User: The target is a bacterial plasmid stabilization system protein: MKWEIIYHKDVDDDLKSVGPSAAKRIIHTINKKLTCEPEKFGVPLSHNLKDFQKLRIGDFRLVYQVFQKKVIVFVLAVGPRRDKEIYRSASDRL
The starting binder is a nanobody: QVQLVESGGGLVQPGRSLRLSCAASGYTISKSSSAWYRQAPGKQRELVASIFAVGVTEYADSVKGRFTISRDNGKNTVYLQMNSLKPEDTAVYYCNVHSGAYWGQGTQVTVSS

Folding the sequences together gives this model.
Amino acid sequence: MKWEIIYHKDVDDDLKSVGPSAAKRIIHTINKKLTCEPEKFGVPLSHNLKDFQKLRIGDFRLVYQVFQKKVIVFVLAVGPRRDKEIYRSASDRL
Amino acid sequence: QVQLVESGGGLVQPGRSLRLSCAASGYTISKSSSAWYRQAPGKQRELVASIFAVGVTEYADSVKGRFTISRDNGKNTVYLQMNSLKPEDTAVYYCNVHSGAYWGQGTQVTVSS
């Protein structure tokens, strides 16, 4: 089963902020890990992000949701792993 | 108002090439992701290629090595270069800009001997 990856419109700005080299690595990791077993690699989030998971990609973190019935992974936000602001950004996009 | 004008489709023999164009007005394509989708009769629409605002590109496994997505920001146009065309590539091809917000009307590509 191959999952389609869909990105929130604001993720393009997130990727610009990390730079093209990091963005390429992040996108490659998403396609490698989340297209086959998207729930295997992530850690569930709580509170207003309870339907989302987080995934570490080097120095960065991805926030995403898995839609089993549609076979879709929705990427909500990307940001530096050490910066908790990613969760505020993700919550603002809900 | 955003307008997308698609062109470049047609009937070609297997092994030949086509270049699809999607000229956008009313929206600056470099600000977000653009993509090409295709839909064959009786099938669901599928992603063919995408290009992120940052410039990273992605391709469906079925077209890797044969198709190339690109954009010309000066012409505000997204392209799909389709080489080594196969009958299985026959479909209506749709341009998509602004991360799914705007869609073209589609252009027919038919690959037949």
């Amino acid at each position: 089963m191959k999952w389609e990856i869909i990105y929130h419109k604001d993720v393009d700005d997130d990727l610009k902020s990390v730079g093209p080299s990091a963005a390429k690595r992040i996108i490659h990791t998403i396609n490698k890990k989340l297209t086959c077993e998207p729930e295997k690699f992530g850690v569930p989030l709580s509170h207003n992000l309870k339907d989302f998971q987080k995934l570490r990609i080097g120095d960065f973190r991805l926030v995403y949701q898995v839609f089993q019935k549609k076979v879709i992974v929705f990427v909500l936000a990307v940001g530096p792993r050490r910066d908790k602001e990613i969760y505020r950004s993700a919550s603002d996009r809900l | 108002q955003v307008q997308l004008v698609e062109s470049g489709g047609g009937l070609v023999q297997p092994g030949r090439s086509l270049r699809l164009s999607c000229a956008a007005s009313g929206y600056t394509i470099s600000k977000s992701s653009s993509a090409w989708y295709r839909q064959a009769p009786g099938k669901q629409r599928e992603l063919v290629a995408s290009i992120f605002a940052v410039g990273v590109t992605e391709y469906a496994d079925s077209v890797k090595g044969r198709f190339t997505i690109s954009r010309d920001n000066g012409k505000n146009t997204v392209y799909l270069q389709m080489n080594s065309l196969k009958p299985e590539d026959t479909a209506v091809y749709y341009c998509n800009v602004h991360s799914g917000a705007y869609w073209g009307q589609g252009t027919q590509v038919t690959v037949s001997s």
How does it sit on the target?

Model: The structures and outcomes here are all predictions, with no measurements behind them. Numbering runs sequentially along each chain, without an antibody scheme.

The binder's CDR2 loop lies against the target's helices. Its F52 rests on target Y7, L15 and I27, its V54 on P20 and A23, and its V56 on K24 and I27. Binder E58 touches target I27 and hydrogen-bonds to N31, while binder S33 and A53 hydrogen-bond to target D12. In CDR3, S99 meets target K9, and framework D61 forms a salt bridge with target K2.

User: Is binding impaired by E58H in the binder?

Model: Yes, it is predicted to be impaired. Histidine keeps a hydrogen bond to target N31 and leans against it, but gives up I27. Losing that contact may be the cost, although binder V56 gains one with target A23. The starting design remains the parent sequence, the best so far, on which each variant is built.

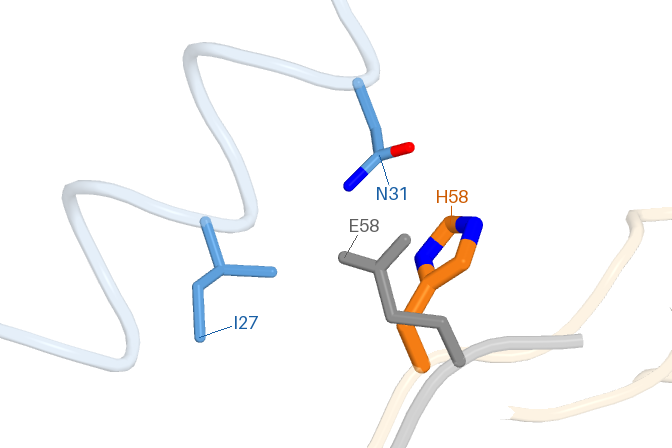
Binder E58H near target I27 and N31, with the old side chain gray, the new one orange and target residues blue. Dashes in these pictures mark polar contacts in a single prediction; only those that persist from model to model count as bonds in the text.

User: Say we engineer A53K into the binder. Gain, loss, or no real change?

Model: A large predicted loss. Alanine fits against target D12 and bonds to it through the backbone, whereas the variant has no reliable placement. Lysine might seem a natural partner for aspartate, but there is probably too little room for it.

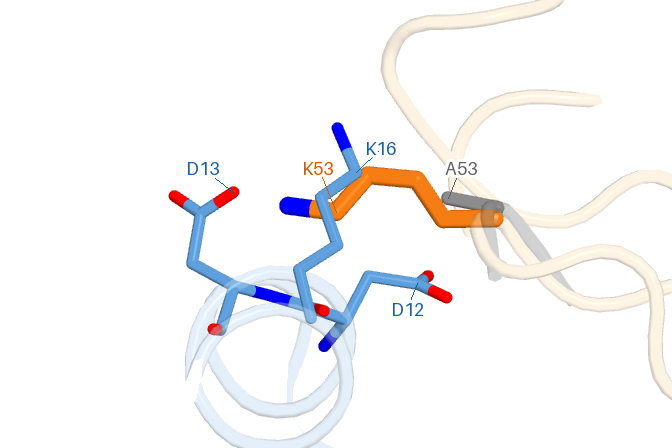
A53K laid onto the parent's pose, beside target D12, D13 and K16.

User: If we make F52R and V56D, do we lose affinity?

Model: Yes, predicted affinity falls sharply, and no dependable binding mode emerges. Both original side chains cover target I27, and F52 also reaches target Y7 and L15. Burying charges on this largely nonpolar patch is probably costly, though the two effects cannot be separated.

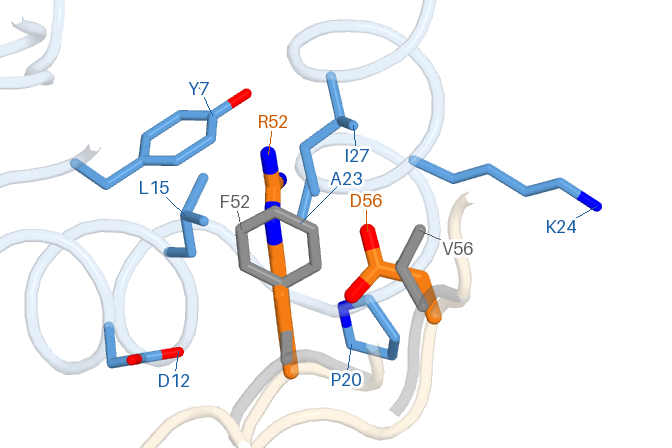
F52R and V56D overlaid on the parent's pose, near target Y7, L15, K24 and I27.

User: Is the variant with V56S and E58H a poorer binder than the parent sequence?

Model: Yes, it is modelled as far poorer, with an uncertain position on the target. E58H alone does less harm, which suggests that serine adds to the damage by removing valine's nonpolar contact with target K24 and I27.

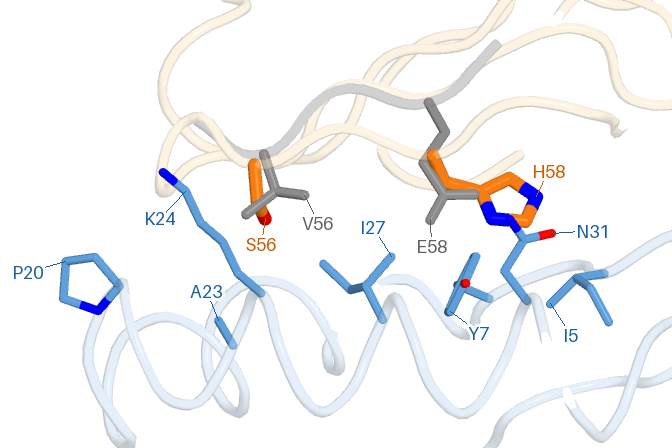
V56S and E58H with target K24, I27 and N31.

User: If we introduce V56H, should we expect the binder to improve?

Model: No, expect a steep decline. Valine nestles against target K24 and I27, and with histidine the binder finds no convincing fit. A larger, more polar ring seems ill suited to this spot.

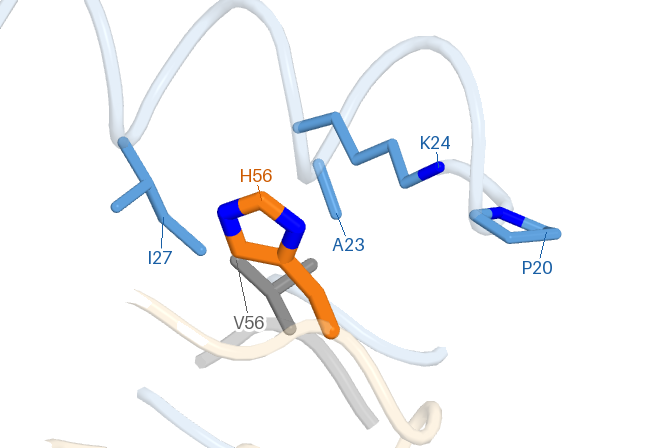
V56H among target P20, A23, K24 and I27.

User: How's binding affected by V56Y with E58W?

Model: Very negatively, in the prediction. The parent's contacts with target K24, I27 and N31 give way to an ill-defined complex. Two bulky rings may crowd the helix, but tryptophan cannot be judged separately here.

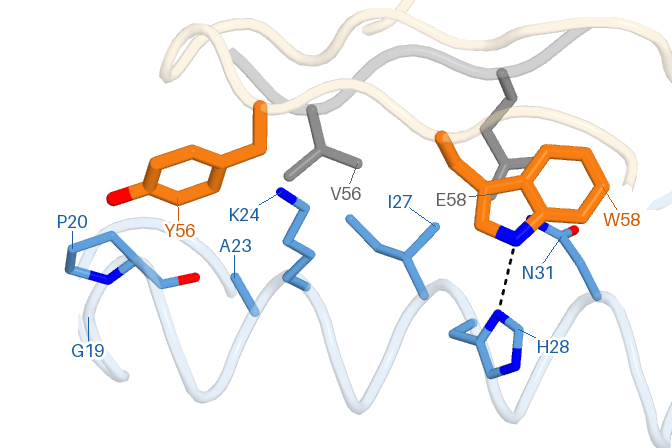
V56Y and E58W beside target K24, I27, H28 and N31.

User: Is binding impaired by combining S33T, F52H and S99Y?

Model: Yes, predicted binding is badly impaired. These replacements alter a hydrogen-bond partner of target D12, the ring covering target Y7, L15 and I27, and the contact with target K9. The resulting arrangement is too uncertain to show which matters most.

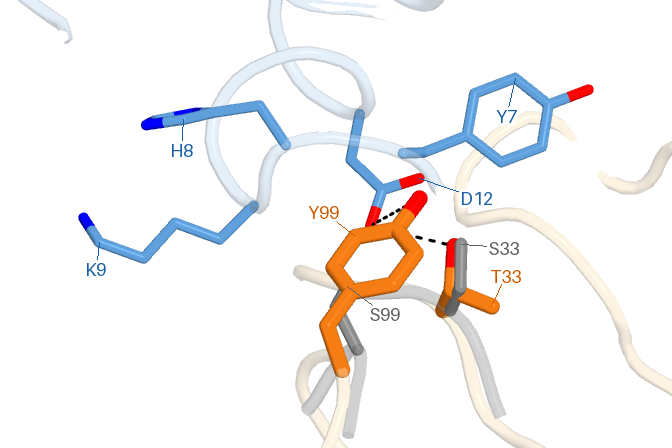
S99Y and S33T with target Y7, H8, K9 and D12.

User: Say we put in S30G, K31I and F52S. Gain, loss, or no real change?

Model: A heavy computed loss, with no clear docking position. Binder S30 only grazes target K16, and binder K31 only brushes target D12 and K16. Removing the well-packed F52 ring is therefore the likeliest cause, though it is not isolated.

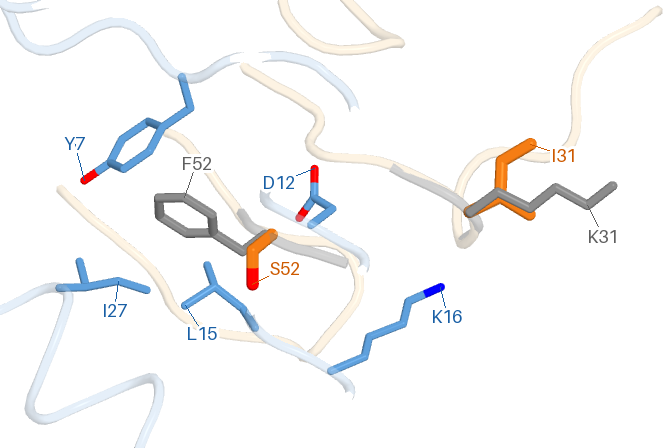
K31I and F52S laid onto the parent's pose, near target Y7, L15, K16 and I27.

User: If we make S33K and V56S, do we lose affinity?

Model: Yes, expected affinity drops greatly, and the binder cannot be placed with confidence. A long lysine replaces the small serine bonded to target D12, while position 56 loses the valine that meets target K24 and I27. Either could be responsible.

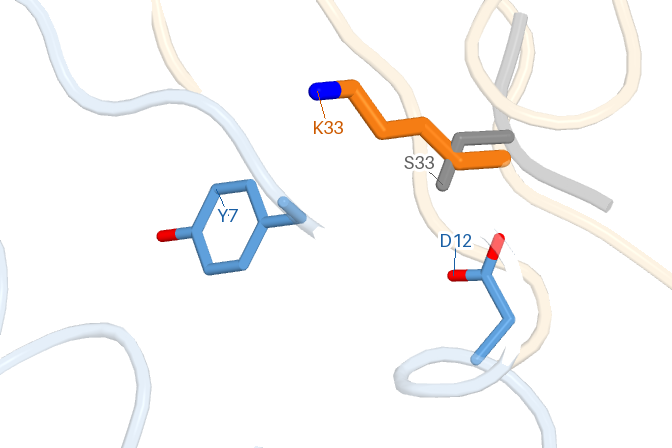
S33K beside target Y7 and D12.

User: Is the variant with S30D, S33H and A53K a poorer binder than the parent sequence?

Model: Yes, far poorer by prediction, with no trustworthy fit. Binder S30 is peripheral, but S33 and A53 both hold target D12, and larger side chains probably crowd it. A53K is very damaging alone, so this says little about the other two.

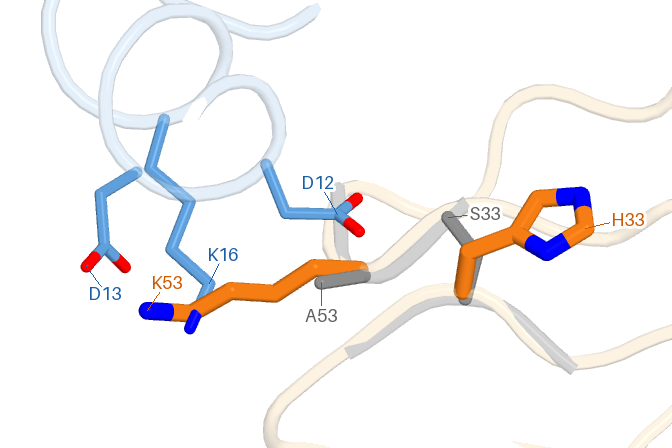
A53K and S33H overlaid on the parent's pose, with target D12, D13 and K16.

User: If we introduce V56P, should we expect an improvement?

Model: No, expect a large decline. No reliable interface replaces valine's contacts with target K24 and I27. Proline is also small and nonpolar, but it restricts the backbone and lacks an amide hydrogen, so it may distort CDR2.

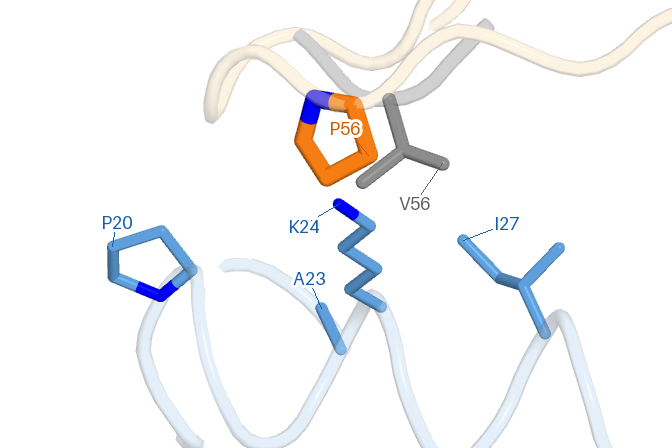
V56P near target P20, A23, K24 and I27.

User: How's binding affected by S32T with E58F?

Model: Positively, according to the prediction. Threonine hydrogen-bonds to target D12, which serine hardly reaches. Phenylalanine gives up glutamate's hydrogen bond to target N31 but spreads across I27, H28 and N31, plausibly a good surface for a flat ring.

Binder R45 also gains a salt bridge with target E4, and binder V54 and V56 reach target L15 and P20, respectively. Binder S33 loses its side-chain bond to target D12, and binder D61 its bridge to target K2. Neither replacement earns sole credit, and both enter the parent sequence.

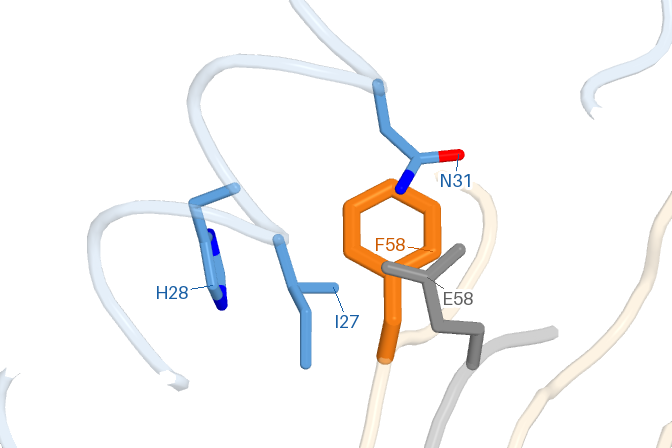
E58F with target I27, H28 and N31.

User: Is binding impaired by F52Y?

Model: Not at all; it is predicted to be enhanced. The ring still lies on target Y7, L15 and I27, and tyrosine adds hydrogen bonds to Y7 and N31. Its hydroxyl apparently finds polar partners without sacrificing nonpolar contact. Binder F58 also reaches target K32. F52Y joins the parent sequence.

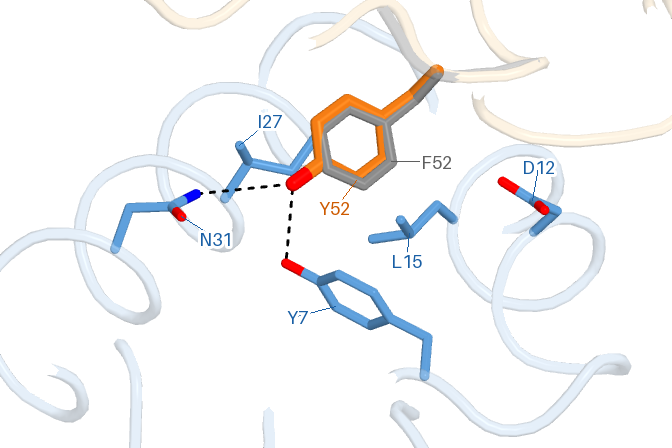
F52Y among target Y7, L15, I27 and N31.

User: Say we engineer in V54P and S99R. Gain, loss, or no real change?

Model: A large modelled loss, leaving the binder's orientation unresolved. In the current parent, V54 touches target L15, K16 and P20, while S99 rests on target Y7 and bonds to its backbone. Proline may bend CDR2, or arginine may sit badly near the target's positive K9.

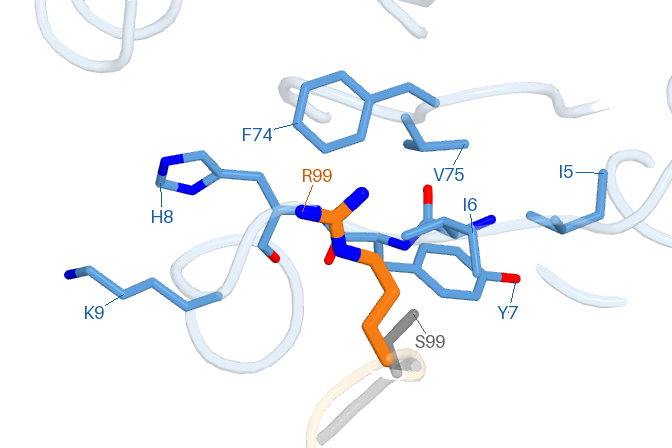
S99R laid onto the parent's pose, near target I6, Y7, H8 and K9.

User: If we make Y52F, F58E and H98G, do we lose affinity?

Model: Yes, computed affinity falls a long way. Position 52 loses its hydrogen bonds to target Y7 and N31. Glutamate returns to target I27 and N31 but leaves K32, and glycine drops histidine's contact with target K9. The links from binder T32 to target D12 and from binder R45 to target E4 also disappear. New bonds from binder S33 and S99 to target D12 apparently do not compensate.

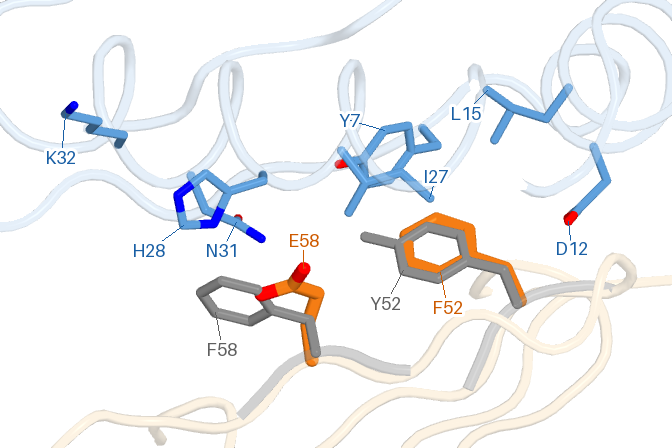
Y52F and F58E with target Y7, I27, N31 and K32.

User: Is the F58H variant a poorer binder than the parent sequence?

Model: Yes, it is predicted to be poorer. Phenylalanine covers target N31 and K32, while histidine keeps only N31. Binder D61 also loses a salt bridge with target K32, and binder V56 leaves target P20. The smaller, more polar ring probably covers this helix less well, so F58 stays.

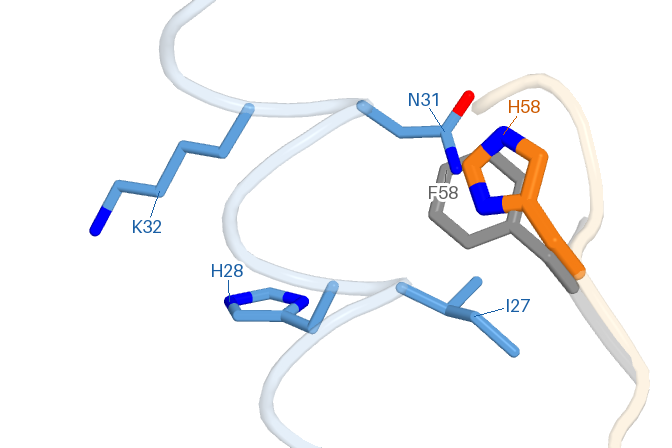
F58H beside target I27, H28, N31 and K32.

User: If we introduce S33H and Y52V, should we expect the binder to improve?

Model: No, expect a severe decline, with no well-defined complex. Valine lacks both the ring that covers target Y7, L15 and I27 and the hydroxyl that bonds to Y7 and N31. Histidine may also disturb the backbone bond from binder position 33 to target D12.

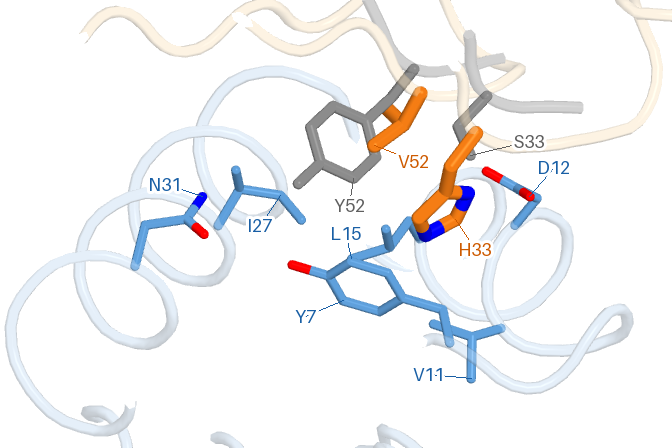
Y52V and S33H near target Y7, D12, L15, I27 and N31.

User: How's binding affected by T32Y, H98N and G100L together?

Model: Positively, as modelled. Asparagine trades histidine's contact with target K9 for hydrogen bonds to the backbone of target I5 and Y7, and it touches I6 between them. An amide can both donate and accept hydrogen bonds, which suits an exposed strand edge. Binder S99 shifts from target Y7 to K9.

Binder Y32 loses threonine's bond to target D12, while binder S33 regains its own, and binder L100 makes no consistent contact. H98N looks the likeliest contributor, but no variant isolates it. All three are carried forward.

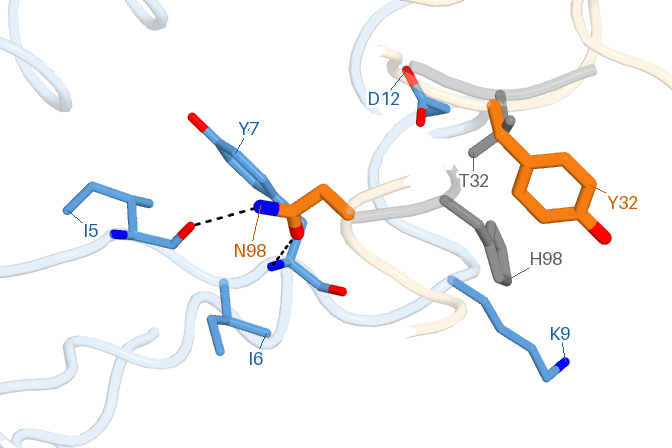
H98N and T32Y with target I5, I6, Y7, K9 and D12.

User: Which design is best overall?

Model: The one carrying S32Y, F52Y, E58F, H98N and G100L relative to the start. It is predicted to bind far better than the starting design, and its interface is modelled with confidence.

Its sequence is: QVQLVESGGGLVQPGRSLRLSCAASGYTISKYSSAWYRQAPGKQRELVASIYAVGVTFYADSVKGRFTISRDNGKNTVYLQMNSLKPEDTAVYYCNVNSLAYWGQGTQVTVSS

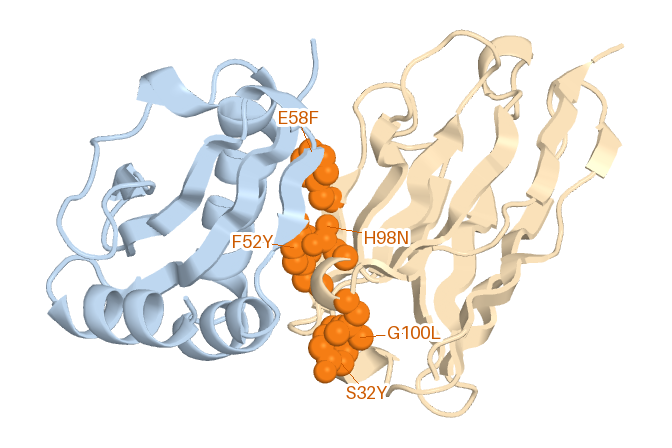
The whole final complex, with the target pale blue, the binder pale orange and side chains that differ from the start as orange spheres.

User: What does this target want from a binder?

Model: The predictions favor two aromatic residues in CDR2. Tyrosine at 52 covers target Y7, L15 and I27 while bonding to Y7 and N31, and phenylalanine at 58 lies on target N31 and K32. Between them, valines at 54 and 56 supply compact nonpolar contact, and the binder's small S33 and A53 hold target D12.

The favored design also pairs asparagine at 98 with the target's strand backbone, though its benefit is seen only alongside binder Y32 and L100. Framework R45 and D61 form salt bridges with target E4 and K32, and framework Q44 bonds to the backbone of target K2.

Single replacements argue against lysine at 53, histidine or proline at 56, and histidine at 58. Combined replacements suggest, less firmly, avoiding bulk at 33, small or charged residues at 52, and polar or large ones at 56.